Side-chain choices for a minibinder against a Caulobacter DUF2188 protein

The target is a DUF2188 domain-containing protein from Caulobacter, used here with this sequence: MRSIFVVSPFDGGWCVKVISTGEVMFFDTGGQAERRARALAGEARSYDGEAEVWIYDRTGRLVGRWIDDQYEIMTDPDDAVAA

The starting design is an 85-residue minibinder: SRPSLKELAREIEEIVRRLLKAFGDPEAEREAAKRLAGLARLWSGDRGVSARVYRAIEAIVQKNPERLKIENRELQEYLKRKEAQ

Predicted complex (target, then binder):
Amino acid sequence: MRSIFVVSPFDGGWCVKVISTGEVMFFDTGGQAERRARALAGEARSYDGEAEVWIYDRTGRLVGRWIDDQYEIMTDPDDAVAA
Amino acid sequence: SRPSLKELAREIEEIVRRLLKAFGDPEAEREAAKRLAGLARLWSGDRGVSARVYRAIEAIVQKNPERLKIENRELQEYLKRKEAQ
């Protein structure tokens, strides 16, 4: 089972969405949201599951993912100017 | 002590009605979403209710007032049917 927790801005604050349940939690800062999402992902992994945290920036673009405890920077071809 | 189904329906209708008049105002949107999330948590033991409240919250997060109207209507119909039983 792969659990996904989405961290994204909302109206001057931030939220964490739990994809499997639709639950949404609200935070004042992105750091608070990310820390909570990582804690939830850690709990999900403790049951032999896989977990990811998806981090979006204020423009709505996915900028990175935590896959377990390793951070992956997303390189979007659309961010690169066509050569 | 969670609200009754009647109290829940009334409170959600008021939250949504007030938000729709002020949709586009970040403070109004955050306040409405937080209040709805609180209600969903109070009703977390009933998946039919809590999931529908989260669908309305998603409409707010997506900045989609037309979807919010639809989700609220379906939620209100569901609550009415549930109470009539």

The site lies mostly on the target's strands, where Phe10, Val24 and Phe26 offer a hydrophobic surface alongside Cys15, Lys17, Gly22 and Glu23. A loop contributes Asp11 and Gly12.

On binder helix 2, Pro26 and Arg30 rest against target Asp11, and Glu29 sits close to it despite their like charges. Arg30 also hydrogen-bonds to the Asp11 backbone and touches target Phe10, while binder Ala33 and Lys34 meet target Phe26. On helix 3, Tyr54 covers target Gly22 and Glu23, Ile57 meets target Val24, and Glu58 pairs with target Lys17. Binder Ile60, Val61 and the loop residue Lys63 gather around target Phe10, with Lys63 also forming a salt bridge to Asp11.

None of these binders has been made or assayed, so every structure and outcome is computed. Each round mutates the best design so far, which I call the template.

1. With E58D in place, the binder is predicted to bind the target better. Both glutamate and aspartate at this helix 3 position form a salt bridge with target Lys17, so the contacts alone don't explain the gain. Aspartate is one methylene shorter and may give up less freedom in making the same pair. E58D joins the template.

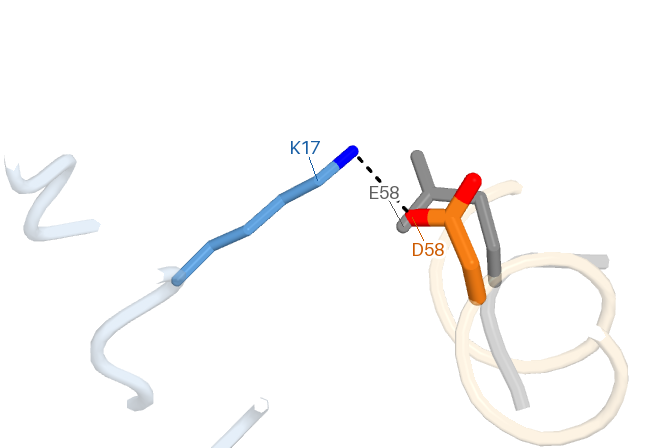
Binder mutation E58D beside target Lys17, with the old side chain in gray, the new one in orange and the target residue in blue. Dashes in these pictures mark polar contacts in a single prediction; the text goes by what most predictions agree on, which may be fewer bonds.

2. The K34I variant is expected to show far weaker binding than the template. Lys34 on helix 2 lies against target Phe26, whereas the isoleucine variant cannot be placed reliably on the target. A β-branched side chain might fit this design less easily than a flexible lysine, but there are no new contacts to check that against. The template keeps Lys34.

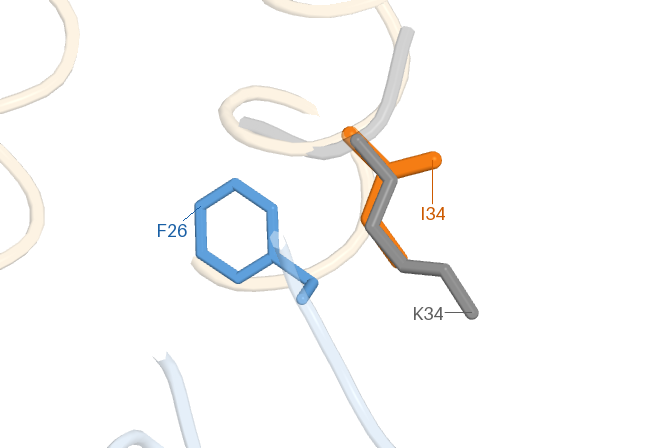
Binder mutation K34I with target Phe26.

3. Carrying E29R and K34S, the binder is severely impaired in predicted binding relative to the template. Arginine removes the like-charge pairing with target Asp11, while serine removes most of the chain that touches target Phe26. No trustworthy bound arrangement emerges, and the two helix 2 mutations cannot be judged separately. Neither is kept.

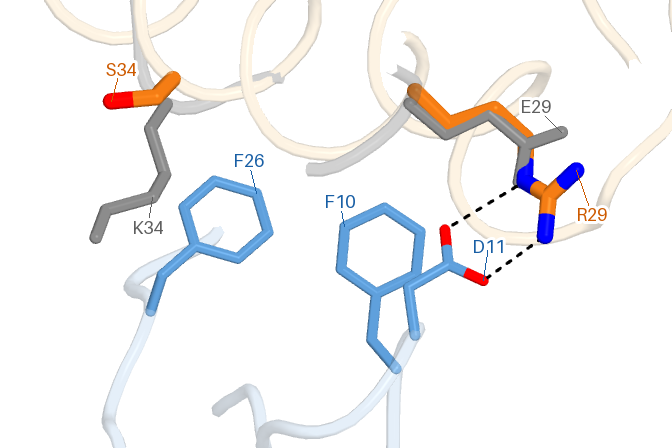
Binder mutations E29R and K34S with target Phe10, Asp11 and Phe26.

4. Introduced together, E29R and K34E give a computed affinity that is badly compromised. Arg29 turns the apparent repulsion with target Asp11 into packing and a salt bridge, and Glu34 still touches target Phe26. However, binder Arg30 stops packing against Asp11, and binder Lys63 comes off target Phe10. The new arginine may crowd those neighbours, or the charge reversal at 34 may be costly. The template stands.

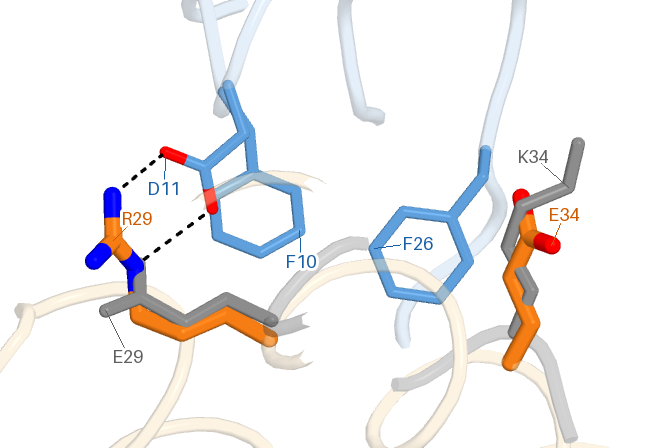
Binder mutations E29R and K34E with target Phe10, Asp11 and Phe26.

5. R30Y yields a binder that is modelled to grip the target far less firmly than the template does. Arg30 on helix 2 lies across target Phe10 and Asp11. Tyrosine keeps Phe10 but trades Asp11 for target Phe26, and the binder shifts on the site. Extra aromatic contact seems a poor substitute for a long, positive side chain next to an acidic loop residue. Arg30 stays.

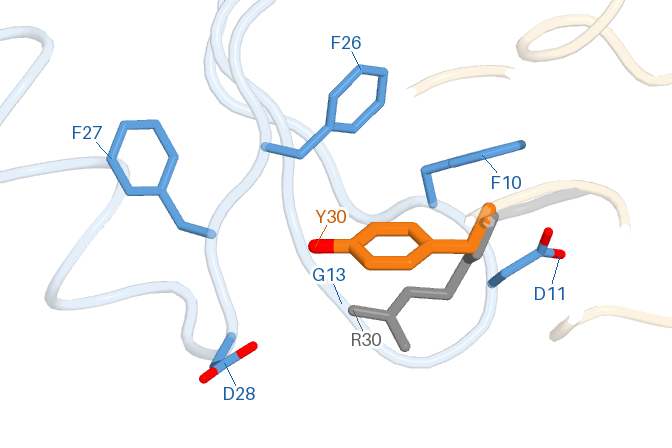
Binder mutation R30Y among target residues including Phe10, Asp11 and Phe26.

6. With R30H in place, predicted binding is far worse than the template's. Histidine only grazes target Phe10 and Asp11, both of which arginine contacts properly. It is shorter and mostly neutral, so, as with tyrosine, the likely problem is lost engagement with the Asp11 loop. The mutation is dropped.

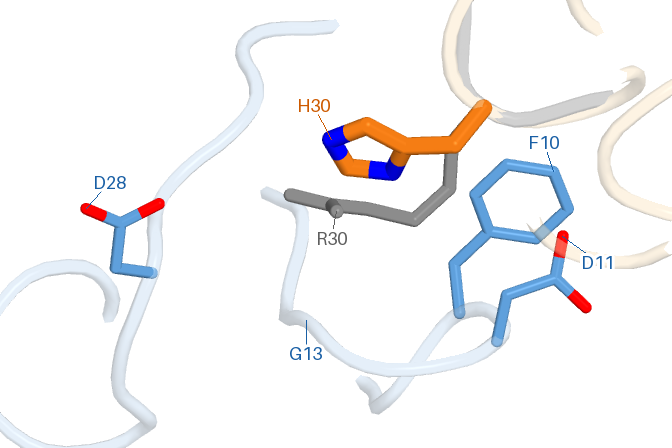
Binder mutation R30H with target Phe10, Asp11, Gly13 and Asp28.

7. The variant with R17E and E27Q is expected to bind more strongly than the template. Neither binder position 17 on helix 1 nor position 27 on helix 2 touches the target consistently, before or after, so the contacts offer no explanation. A changed charge balance within the binder is one possibility, and neither mutation can be credited alone. Both enter the template.

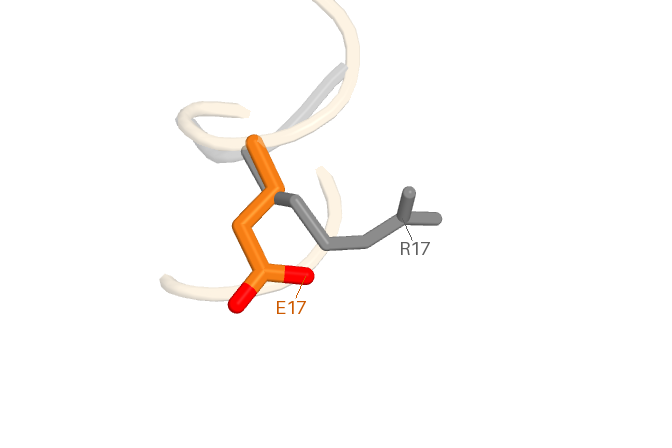
Binder mutation R17E, with no target residue near enough to be drawn.

8. Carrying I57V, the binder is improved over the template in computed binding. Ile57 on helix 3 now touches target Val24 and Phe26, and valine keeps both with one carbon fewer. Elsewhere, binder Ala33 gains contact with target Phe10, and binder Asp58 adds packing against target Lys17. My reading is that the smaller side chain lets both helices settle more closely onto the strands. I57V is carried forward.

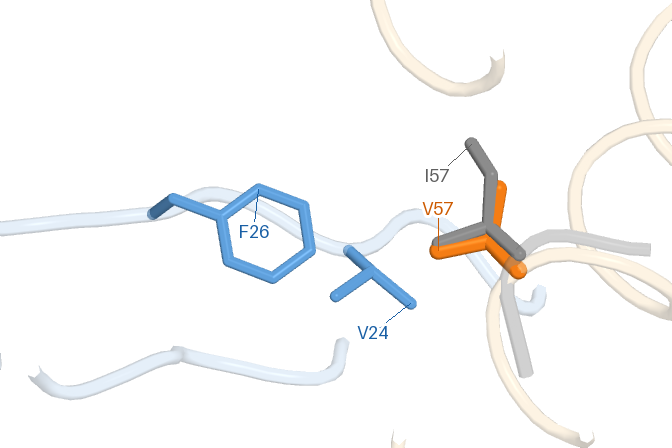
Binder mutation I57V with target Val24 and Phe26.

9. Introduced into the template, V61M gives a lower predicted affinity. Val61 on helix 3 touches target Phe10 and Phe26. Methionine keeps Phe10 and reaches target Cys15 and Val24, but leaves Phe26. The two contacts gained in round 8 also vanish, which suggests that the longer chain props the surfaces apart. Val61 remains.

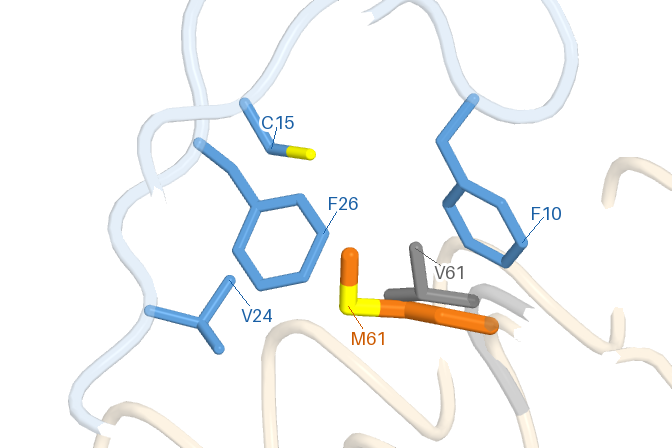
Binder mutation V61M with target Phe10, Cys15, Val24 and Phe26.

10. V61I yields a binder modelled to hold the target about as firmly as the template does. Isoleucine preserves valine's contacts with target Phe10 and Phe26 and adds Val24, while binder Asp58 loses its packing against target Lys17. The gain and loss may cancel, and a compact branched chain appears to suit this spot better than methionine. The template keeps valine.

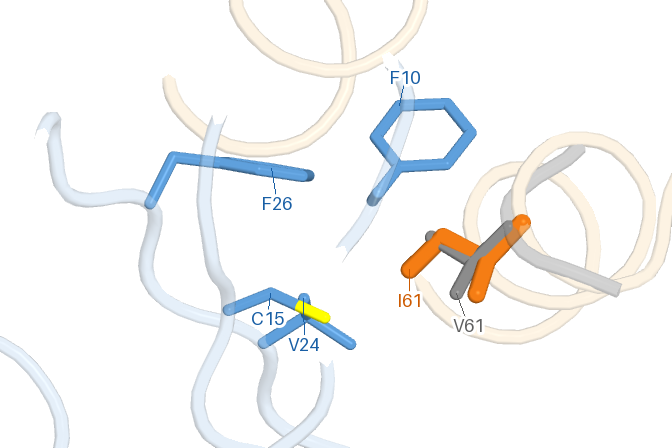
Binder mutation V61I with target Phe10, Cys15, Val24 and Phe26.

11. With E29F and I60V in place, the binder is predicted to bind far worse than the template. Phe29 removes the negative charge near target Asp11 and leans on target Phe10, but the shortened Val60 hardly reaches that ring and binder Lys63 loses it. Binder Arg30 gains a hydrogen bond to the Phe10 backbone and a salt bridge with target Asp28. These additions apparently fail to offset the disturbed packing around Phe10, though either mutation could be responsible. Both are discarded.

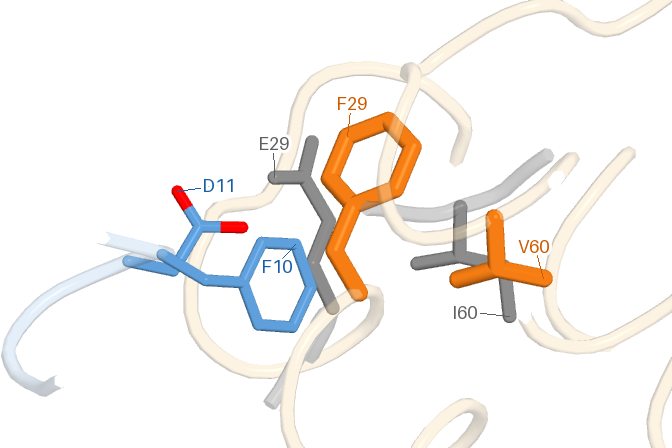
Binder mutations E29F and I60V with target Phe10 and Asp11.

12. The K63H variant is expected to bind roughly on par with the template. Histidine in this binder loop retains lysine's contact with target Phe10 but gives up the salt bridge to target Asp11. That suggests the packing matters more here than the charge pair. Lys63 stays in the template.

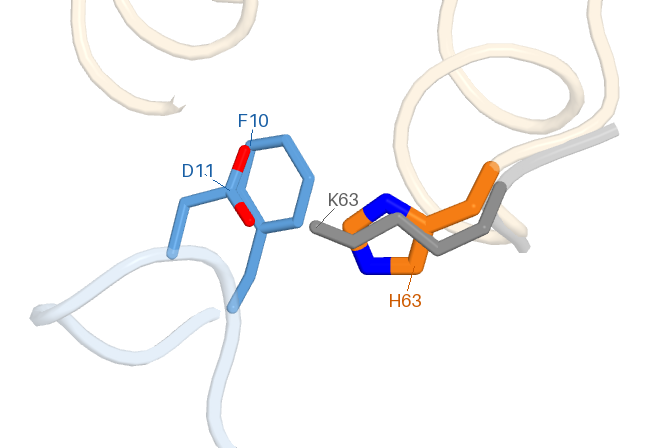
Binder mutation K63H with target Phe10 and Asp11.

13. Carrying A33I and V57I, the binder is greatly impaired in modelled binding. In the template, Ala33 touches target Phe10 and Phe26, and Val57 touches target Val24 and Phe26. The variant has no dependable placement, plausibly because the added bulk overfills this snug region. Round 8 already favors valine at 57, but the share due to A33I is unknown. Neither is retained.

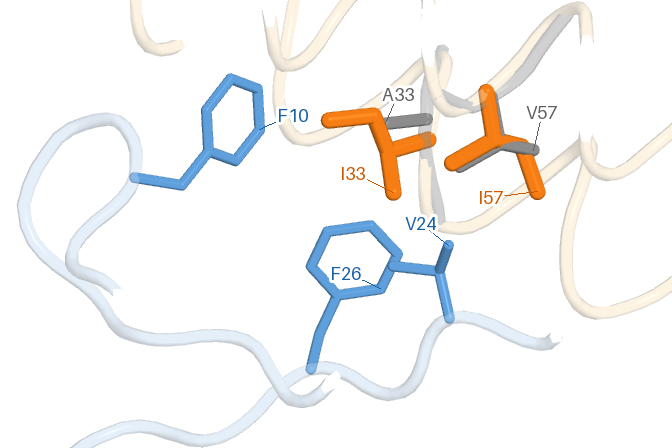
Binder mutations A33I and V57I, laid onto the earlier design's pose, with target Phe10, Val24 and Phe26.

14. Introduced alone, E29Y gives a predicted affinity far below the template's. Tyrosine removes the like charge beside target Asp11, yet only brushes that residue and target Phe10. Packing is also lost between binder Arg30, Asp58 and Lys63 and target Asp11, Lys17 and Phe10, respectively. The bulky ring seems to unsettle the interface while adding little of its own. Glu29 stays.

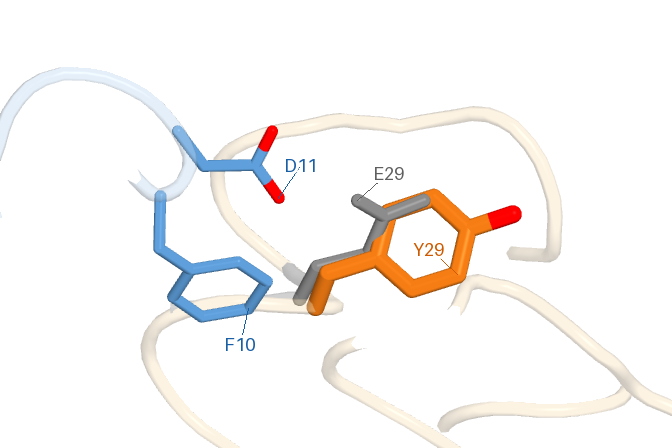
Binder mutation E29Y with target Phe10 and Asp11.

15. Y54S with V61F yields a binder computed to grip far less firmly than the template. Binder Tyr54 spans target Gly22, Glu23 and Val24, while binder Val61 meets target Phe10 and Phe26. The variant's position on the target is too uncertain to read contacts from. Serine would remove a broad packing surface and phenylalanine could crowd the target's rings, so either might do the damage. The template is unchanged.

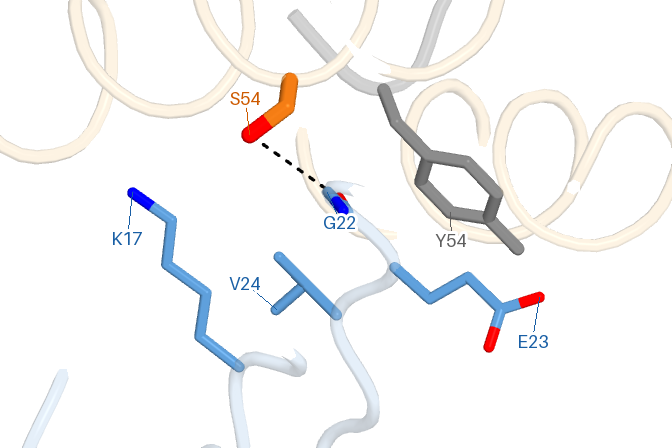
Binder mutation Y54S with target Lys17, Gly22, Glu23 and Val24.

16. With K34I placed in the current template, predicted binding is about the same. Isoleucine rests against target Phe26, as lysine does. The same mutation fares far worse in round 2, before R17E, E27Q and I57V are present, so its effect evidently depends on the background. Better seating from Val57 could be the reason, but nothing isolates it. Lys34 is retained.

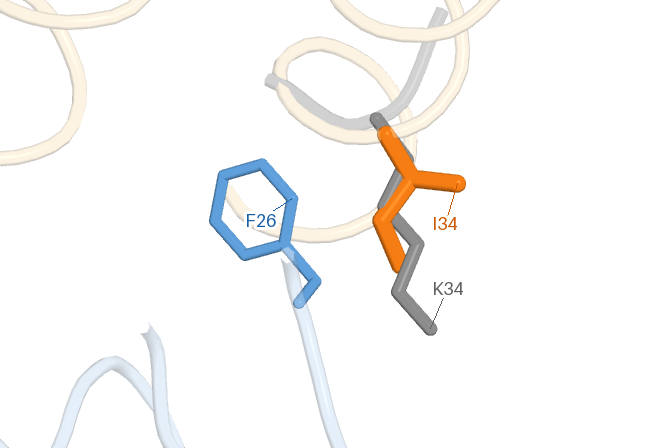
Binder mutation K34I in the current template, with target Phe26.

The best design overall is the template from round 8, which carries R17E, E27Q, I57V and E58D and is predicted to bind far better than the start.

Its sequence is: SRPSLKELAREIEEIVERLLKAFGDPQAEREAAKRLAGLARLWSGDRGVSARVYRAVDAIVQKNPERLKIENRELQEYLKRKEAQ

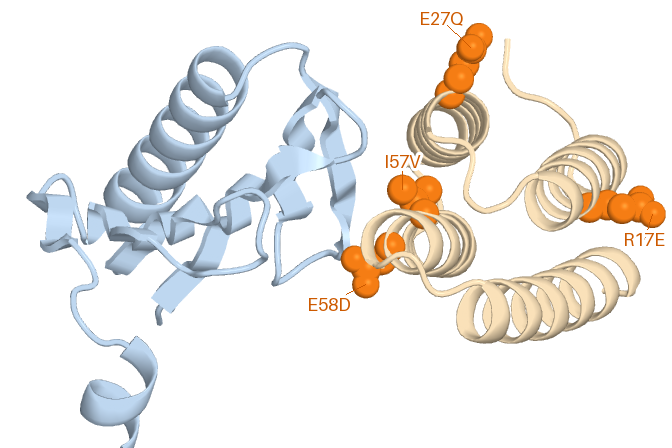
The whole final complex, with the target in pale blue, the binder in pale orange and the side chains that differ from the start as orange spheres.

So what does this target want from a binder? The predictions favor compact hydrophobic side chains over its Phe10, Val24 and Phe26. In the best design, binder Ala33, Ala37, Val57, Ile60 and Val61 supply them, with valine preferred to isoleucine at 57 and either acceptable at 61. Binder Tyr54 extends the cover across target Gly22 to Val24, although its contribution, like those of Ala33 and Ile60, is never tested alone.

Around that core, the predictions favor aspartate at binder position 58 for target Lys17, and arginine at 30 for target Asp11 and its backbone. Binder position 63 can reach Phe10 with lysine or histidine. At 34, lysine works in both backgrounds compared, and isoleucine in only one.

They argue against methionine at 61, tyrosine or histidine at 30, and enlarging 33 and 57 together. They also favor leaving binder Glu29 alone: its charge looks awkward beside target Asp11, yet every variant that replaces it, singly or in a pair, is predicted to bind far worse.